# Tuning a nanobody against CutA, one swap at a time

A glutamate sits on a helix of CutA, a bacterial divalent-cation tolerance protein, and a nanobody loop reaches toward it with backbone and side chain alike. That glutamate is our landmark on a site made of helices and loops.

The target: MATVMLYVTTRDREEAVRIASTLVEERLIACGNVIDGMESVYWWNGKIEQSKEAILIAKTDRRNIELVTARVVELHTYEKPCVIAVPIEAGHSDYLTWVQRESTAWDDGRVG

The starting nanobody: EVQLVESGGGLVQAGGSLRLSCVASGITISGPIMAWYRQPPGNERDWVATILVSATVYADSVKGRFTVSRDNAKNTLYLQMNSLEPEDTATYYCWDQKSRIWGQGTLVTVSS

The two are predicted to dock like this:
Amino acid sequence: MATVMLYVTTRDREEAVRIASTLVEERLIACGNVIDGMESVYWWNGKIEQSKEAILIAKTDRRNIELVTARVVELHTYEKPCVIAVPIEAGHSDYLTWVQRESTAWDDGRVG
Amino acid sequence: EVQLVESGGGLVQAGGSLRLSCVASGITISGPIMAWYRQPPGNERDWVATILVSATVYADSVKGRFTVSRDNAKNTLYLQMNSLEPEDTATYYCWDQKSRIWGQGTLVTVSS
């Protein structure tokens, strides 16, 4: 099955929703799930920092990884945003088919 | 009424170059995302490249050889194809993401 889950972190919920909405409208992802209230802990300039961020989880066709990544970078306020892909090993087949159908810029109108 | 019209296809020897054009008629190209696809004889339509606002993403098979550009004043998308190979033989189509229309295609034949 050729679908992936993209994990994206954003400064806040509003940015995650804005990016998700844009990507869905552009048919680059089938859906985006936004989760607020994430605590991030990381090394920055030799110190451990902590901040609040939000999570965008996007589901899309595997073929779109590079395209969606590039578009997220364009839309994101961070210069080096976290955008990573996780393969979807398996799932409900109708749902995964829907993901591919709704996230394909390629619309093969052979049937209609 | 609304159409995308590809042109510039033809017969070319391996190693040669062609520049394809895709002109929108009936509307201004409506969104930032357009793409090129190709359909080799007897095969399914394959993605070639997509142009975004500030980036262009290419299929691995054409990276370094093909370049997409756009002239919004002329309502035209271009595909510059260099170092052509026989496997590049296909009907090439342009696609506008927002309107979801395809052009009718232009045939490129690369002889060895």
């Amino acid at each position: 099955m050729a679908t992936v889950m993209l994990y994206v972190t954003t400064r806040d919920r509003e940015e995650a929703v804005r990016i998700a909405s844009t990507l869905v409208e552009e048919r680059l992802i089938a859906c985006g799930n936004v989760i607020d209230g994430m605590e991030s802990v990381y090394w920055w300039n030799g110190k451990i920092e902590q901040s609040k961020e939000a999570i965008l989880i996007a589901k899309t066709d595997r073929r779109n990884i590079e395209l969606v990544t590039a578009r997220v970078v364009e839309l994101h306020t961070y210069e080096k945003p976290c955008v990573i892909a996780v393969p979807i090993e398996a799932g409900h087949s109708d749902y995964l088919t829907w993901v591919q159908r709704e996230s394909t810029a390629w619309d093969d109108g052979r049937v209609g | 009424e609304v159409q995308l019209v590809e042109s510039g296809g033809g017969l070319v020897q391996a190693g040669g170059s062609l520049r394809l054009s895709c002109v929108a008629s009936g509307i201004t190209i409506s969104g930032p995302i357009m793409a090129w696809y190709r359909q080799p004889p007897g095969n399914e339509r394959d993605w070639v490249a997509t142009i975004l606002v500030s980036a262009t993403v290419y299929a691995d098979s054409v990276k370094g050889r093909f370049t997409v550009s756009r002239d919004n004043a002329k309502n035209t998308l271009y595909l510059q194809m260099n170092s052509l190979e026989p496997e590049d033989t296909a009907t090439y189509y342009c696609w506008d993401q927002k309107s979801r229309i395809w052009g009718q295609g232009t045939l490129v034949t690369v002889s060895s």

All structures and binding effects here are computed estimates that only experiments could confirm. Numbering runs straight along each chain, without an antibody scheme.

At the start, the nanobody's CDR2 loop lies along the target helix bearing E66, L67, A70, R71 and our glutamate, E74. CDR1 meets target E26 and L28, while CDR3 and the framework reach target A105, W106 and D107. Each variant makes one swap in the running best, initially this design.

## I33Y

The predicted affinity of the I33Y variant comes out about even with the running best. In CDR1, I33 rests against target E26 and L28. Tyrosine keeps both and hydrogen-bonds to the E26 backbone, while binder Q97 gains a bond to the target's E25 backbone. The additions bring no clear benefit, so I33 stays.

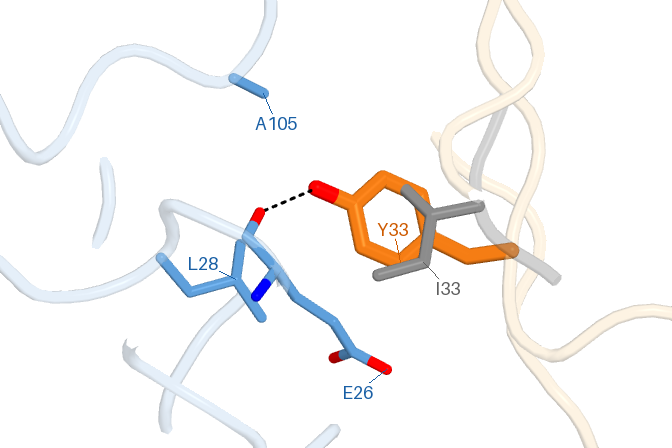
I33Y near target E26, L28 and A105, with the old side chain gray, the new one orange and target residues blue. Throughout, dashed lines are the polar contacts of just the one model drawn; the text follows the consensus of the predictions, so the two can differ.

## T50Q

From what the model says, T50Q likely diminishes binding sharply. T50, in CDR2, touches target L67, and with glutamine the nanobody can no longer be placed reliably. A flexible, polar amide may be a poor neighbor for that leucine.

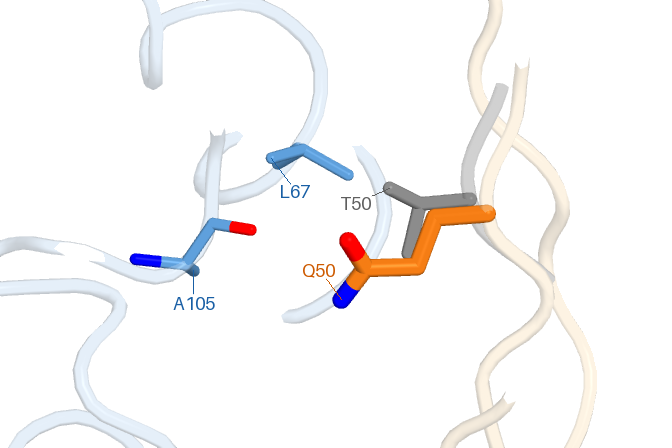
T50Q with target L67 and A105.

## L52W

The L52W variant is predicted to bind far less tightly than the running best. CDR2's L52 nestles among target L67, A70, R71 and E74. Tryptophan leaves the binding position uncertain, perhaps because its rigid double ring cannot fit against the helix.

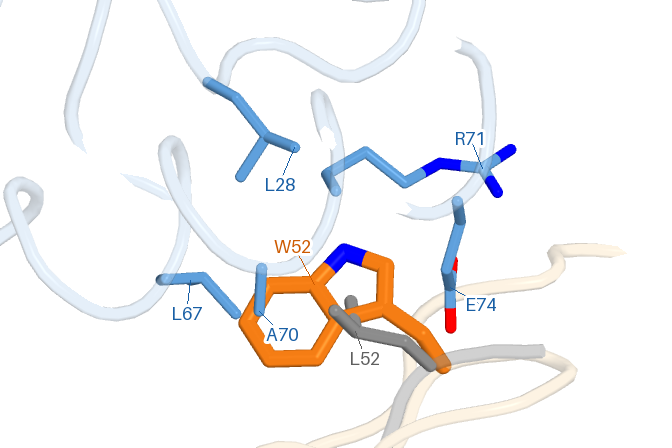
L52W, overlaid on the earlier pose, with target L28, L67, A70, R71 and E74.

## L52I

Between L52I and the running best, predicted binding heavily favors the running best. No dependable model of the complex emerges. Isoleucine matches leucine in size but branches closer to the backbone, so shape probably matters in the space between target L67 and E74.

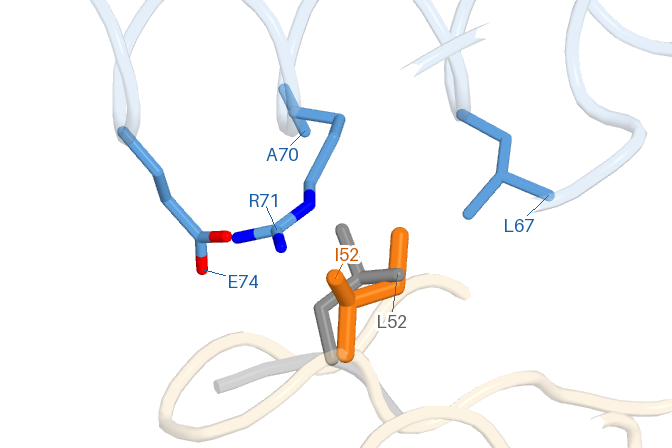
L52I, overlaid on the earlier pose, with target L67, A70, R71 and E74.

## S54Q

In computed affinity, the S54Q variant finishes roughly level with the running best. CDR2's S54 hydrogen-bonds to target E74 through both backbone and side chain. Glutamine keeps the backbone bond and still touches E74, suggesting that the lost side-chain bond is dispensable. Serine is retained.

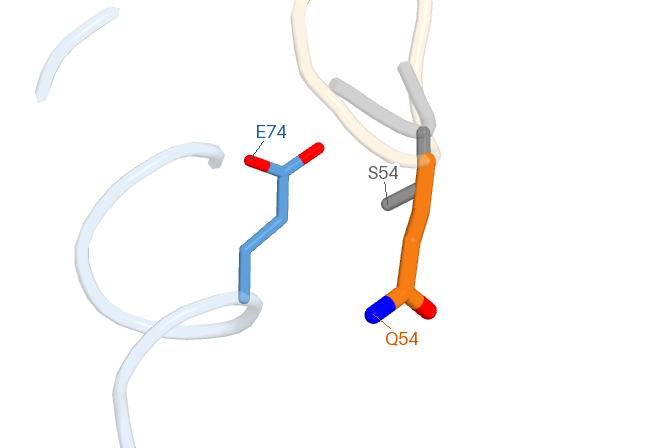
S54Q beside target E74.

## A55G

The model suggests that A55G greatly weakens binding. A55, also in CDR2, bonds to target E74 through its backbone, and the glycine variant has no convincing placement. Glycine could make the same bond, but its flexibility may unsettle the loop.

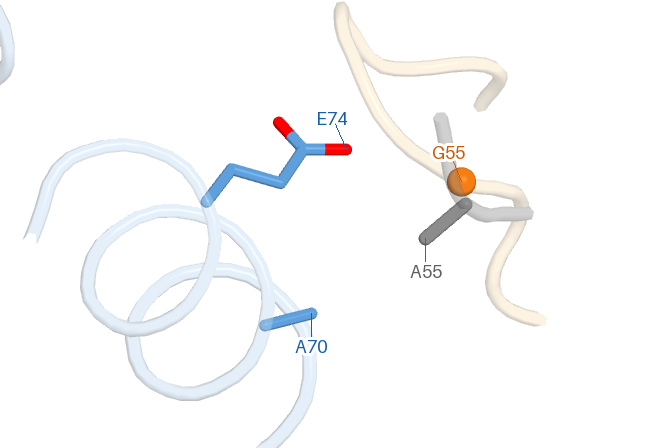
A55G, overlaid on the earlier pose, with target A70 and E74.

## S54G

The S54G variant is expected to hold the target much more loosely than the running best. Serine's bonds to target E74 give way to an uncertain docking. Since glutamine manages without the side-chain bond, added backbone freedom is the likelier cause.

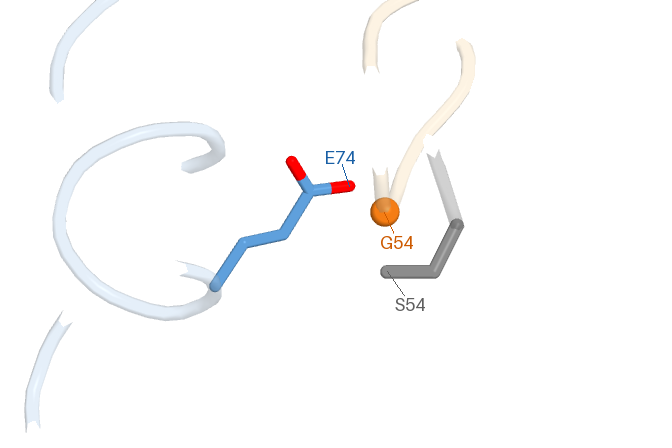
S54G, overlaid on the earlier pose, beside target E74.

## Q97Y

Q97Y against the running best: the predicted binding advantage goes to the variant. In CDR3, Q97 hydrogen-bonds to the backbone of target E26. Tyrosine gives that up and lies against target L28 and L67, plausibly shielding both greasy side chains from water. Elsewhere, binder Y37 and W102 gain contact with target A105, and binder R100 with target R27. Q97Y joins the running best.

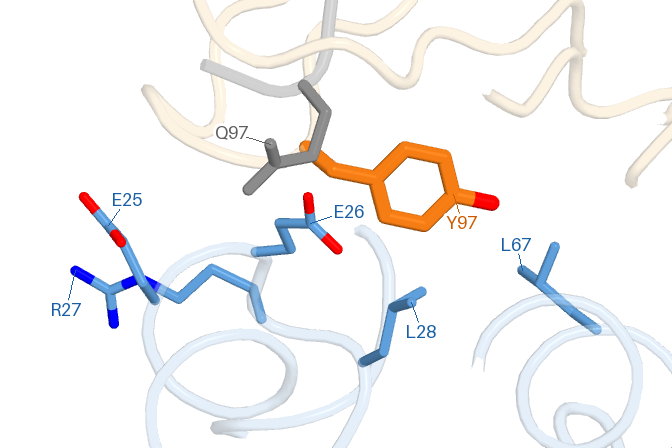
Q97Y with target E25, E26, R27, L28 and L67.

## T50Y

Set against the running best, the T50Y variant comes out about even in predicted affinity. Tyrosine keeps threonine's contact with target L67 and bonds to the target's R63 backbone. Binder W47 gains target E66, but binder V57 loses L67. Bulk alone therefore seems not to explain the glutamine result; threonine and tyrosine may both offer L67 a better nonpolar surface. T50 stays.

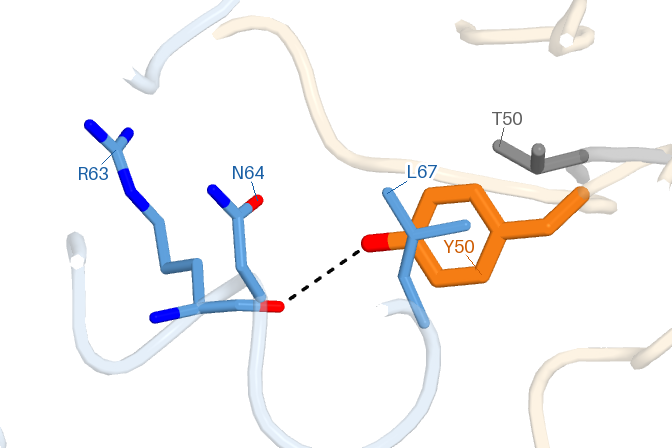
T50Y with target R63, N64 and L67.

## S54E

According to the model, S54E likely cuts binding severely. Where serine bonds to target E74, glutamate yields no trustworthy complex. The similarly sized, neutral glutamine is tolerated, which points to repulsion between negative charges.

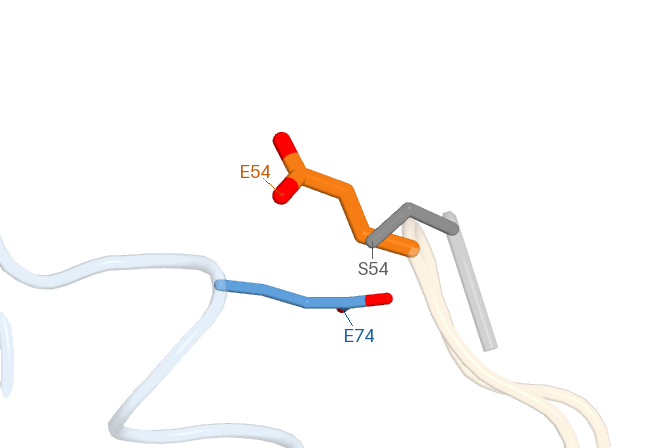
S54E, overlaid on the earlier pose, beside target E74.

## W95Y

The W95Y variant may well bind more tightly than the running best, the model predicts. At the base of CDR3, tryptophan and tyrosine both lean on target A105. The smaller ring might fit more comfortably, but the contacts do not explain the gain. W95Y is carried forward alongside Q97Y.

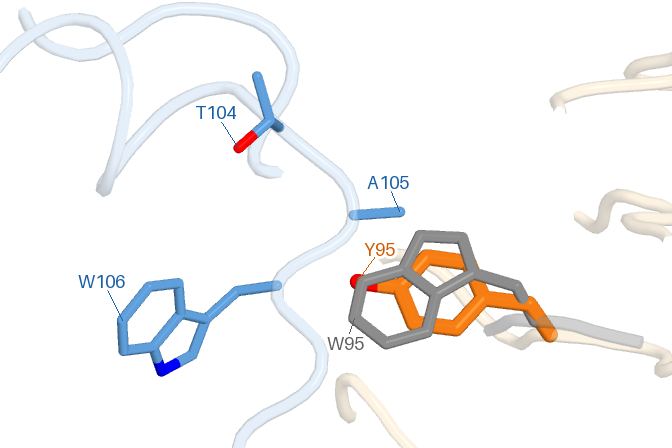
W95Y with target T104, A105 and W106.

## R100W

In modelled binding, R100W concedes a large advantage to the running best. CDR3's R100 now touches target R27 and E102 and hydrogen-bonds to the backbone of target R101, E102 and T104. With tryptophan, the model cannot settle on an arrangement. Arginine's fan of hydrogen-bond donors suits backbone carbonyls, apparently enough to outweigh the like charge of R27.

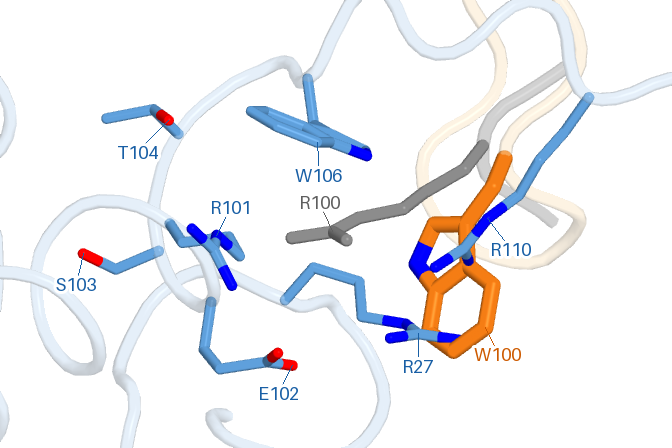
R100W, overlaid on the earlier pose, with target R27, R101, E102, T104 and their neighbors.

## S54D

The predicted affinity of the S54D variant falls far behind the running best. Aspartate replaces serine's hydroxyl, a hydrogen-bond donor for target E74, with a negative charge, and the docking becomes unreliable. As with glutamate, repulsion is the natural reading.

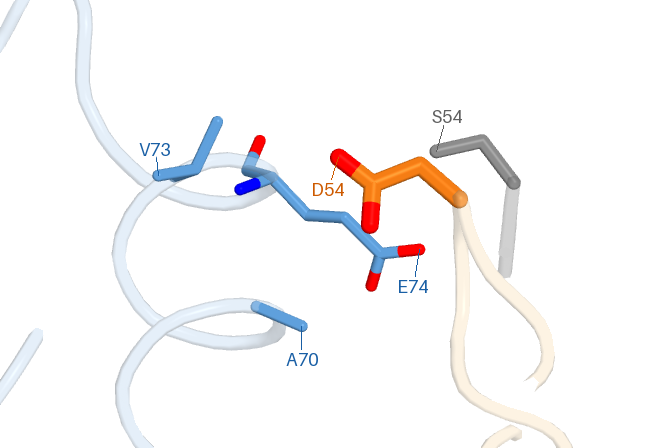
S54D, overlaid on the earlier pose, with target A70, V73 and E74.

## A55G, with Y95 and Y97 in place

In this background, the model says A55G likely erodes binding badly. Alanine's backbone still bonds to target E74, and glycine again leaves the placement in doubt. The CDR3 tyrosines do not seem to compensate for a looser CDR2.

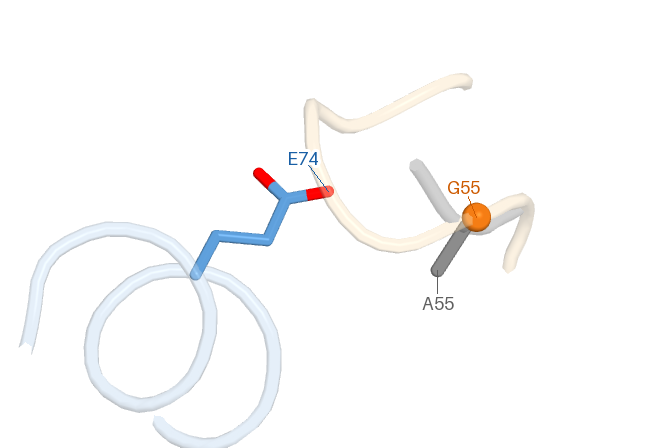
A55G, overlaid on the earlier pose, beside target E74.

## V57S

The V57S variant is computed to bind much less tightly than the running best. CDR2's V57 sits against target E66 and L67, which the smaller, polar serine only grazes. Binder K98 also loses contact with target E25. Valine's methyl groups probably provide nonpolar cover that this end of the helix needs.

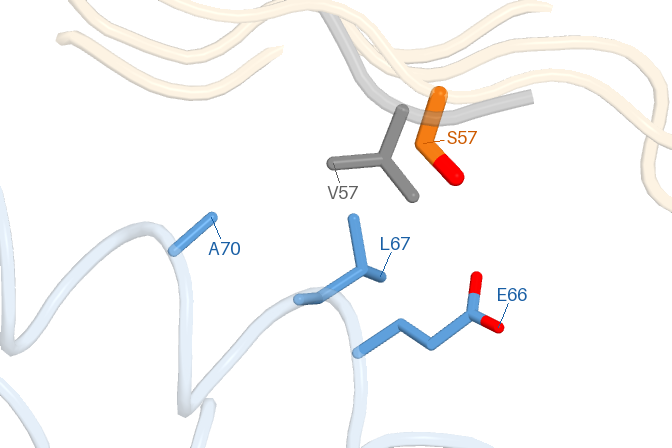
V57S with target E66, L67 and A70.

## L52M

L52M versus the running best is a near tie in predicted binding. Methionine preserves leucine's contacts with target L67, A70, R71 and E74. Both are nonpolar and unbranched next to the backbone, and both are slimmer than tryptophan, which may be what this spot requires. L52 stays.

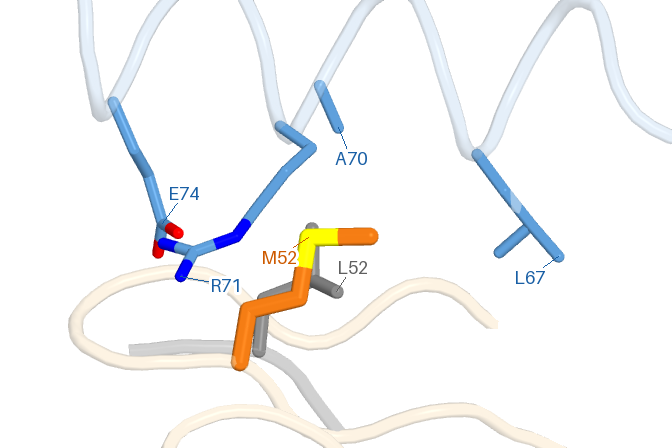
L52M with target L67, A70, R71 and E74.

## Y97K

The Y97K variant trails the running best in predicted affinity. Lysine keeps tyrosine's contact with target L28, adds target R27 and bonds to the target's S103 backbone, but loses L67. Binder S54 also fits closer against target E74. Bridging the leucines seems worth more than these additions, and a positive charge near R27 may hurt too. Y97 stays.

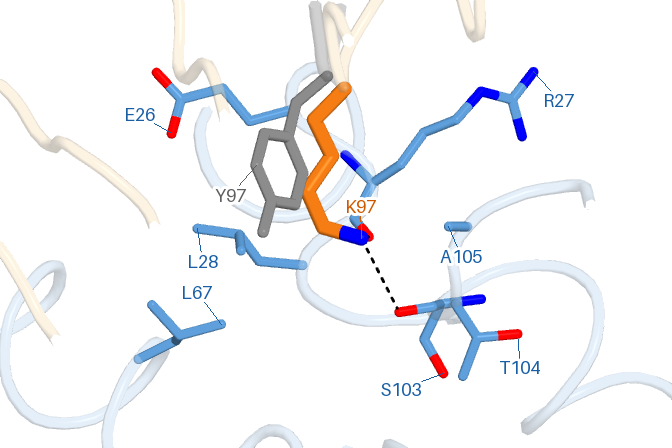
Y97K with target R27, L28, L67, S103 and their neighbors.

## The resulting design

The best design overall carries Q97Y and W95Y. It is predicted to bind far better than the start, and its interface is modelled with confidence.

Its sequence: EVQLVESGGGLVQAGGSLRLSCVASGITISGPIMAWYRQPPGNERDWVATILVSATVYADSVKGRFTVSRDNAKNTLYLQMNSLEPEDTATYYCYDYKSRIWGQGTLVTVSS

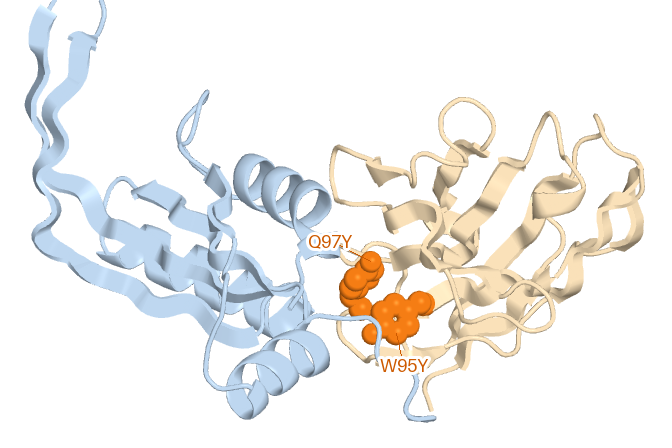
The final complex, with the target pale blue, the binder pale orange and the changed side chains as orange spheres.

## What CutA wants from a binder

The predictions favor a steady CDR2 whose backbone, at binder positions 53 to 55, hydrogen-bonds to target E74. Position 54 takes neutral, polar serine or glutamine, and 55 does well with alanine. They argue against glycine at either position and against an acid at 54.

Along the same helix, they favor well-fitted nonpolar surface: leucine or methionine at binder 52, valine at 57, and threonine or tyrosine at 50. Tryptophan or isoleucine at 52, serine at 57 and glutamine at 50 all carry heavy predicted costs. CDR1's position 33 accepts isoleucine or tyrosine.

In CDR3, the preferred set is tyrosine at 97 spanning target L28 and L67, tyrosine at 95 against target A105, and arginine at 100 bonding to the target backbone around E102. Lysine at 97 and tryptophan at 100 are disfavored. Across this site, extra hydrogen bonds alone bring little predicted benefit, while a good fit over the target's leucines appears to count for much more.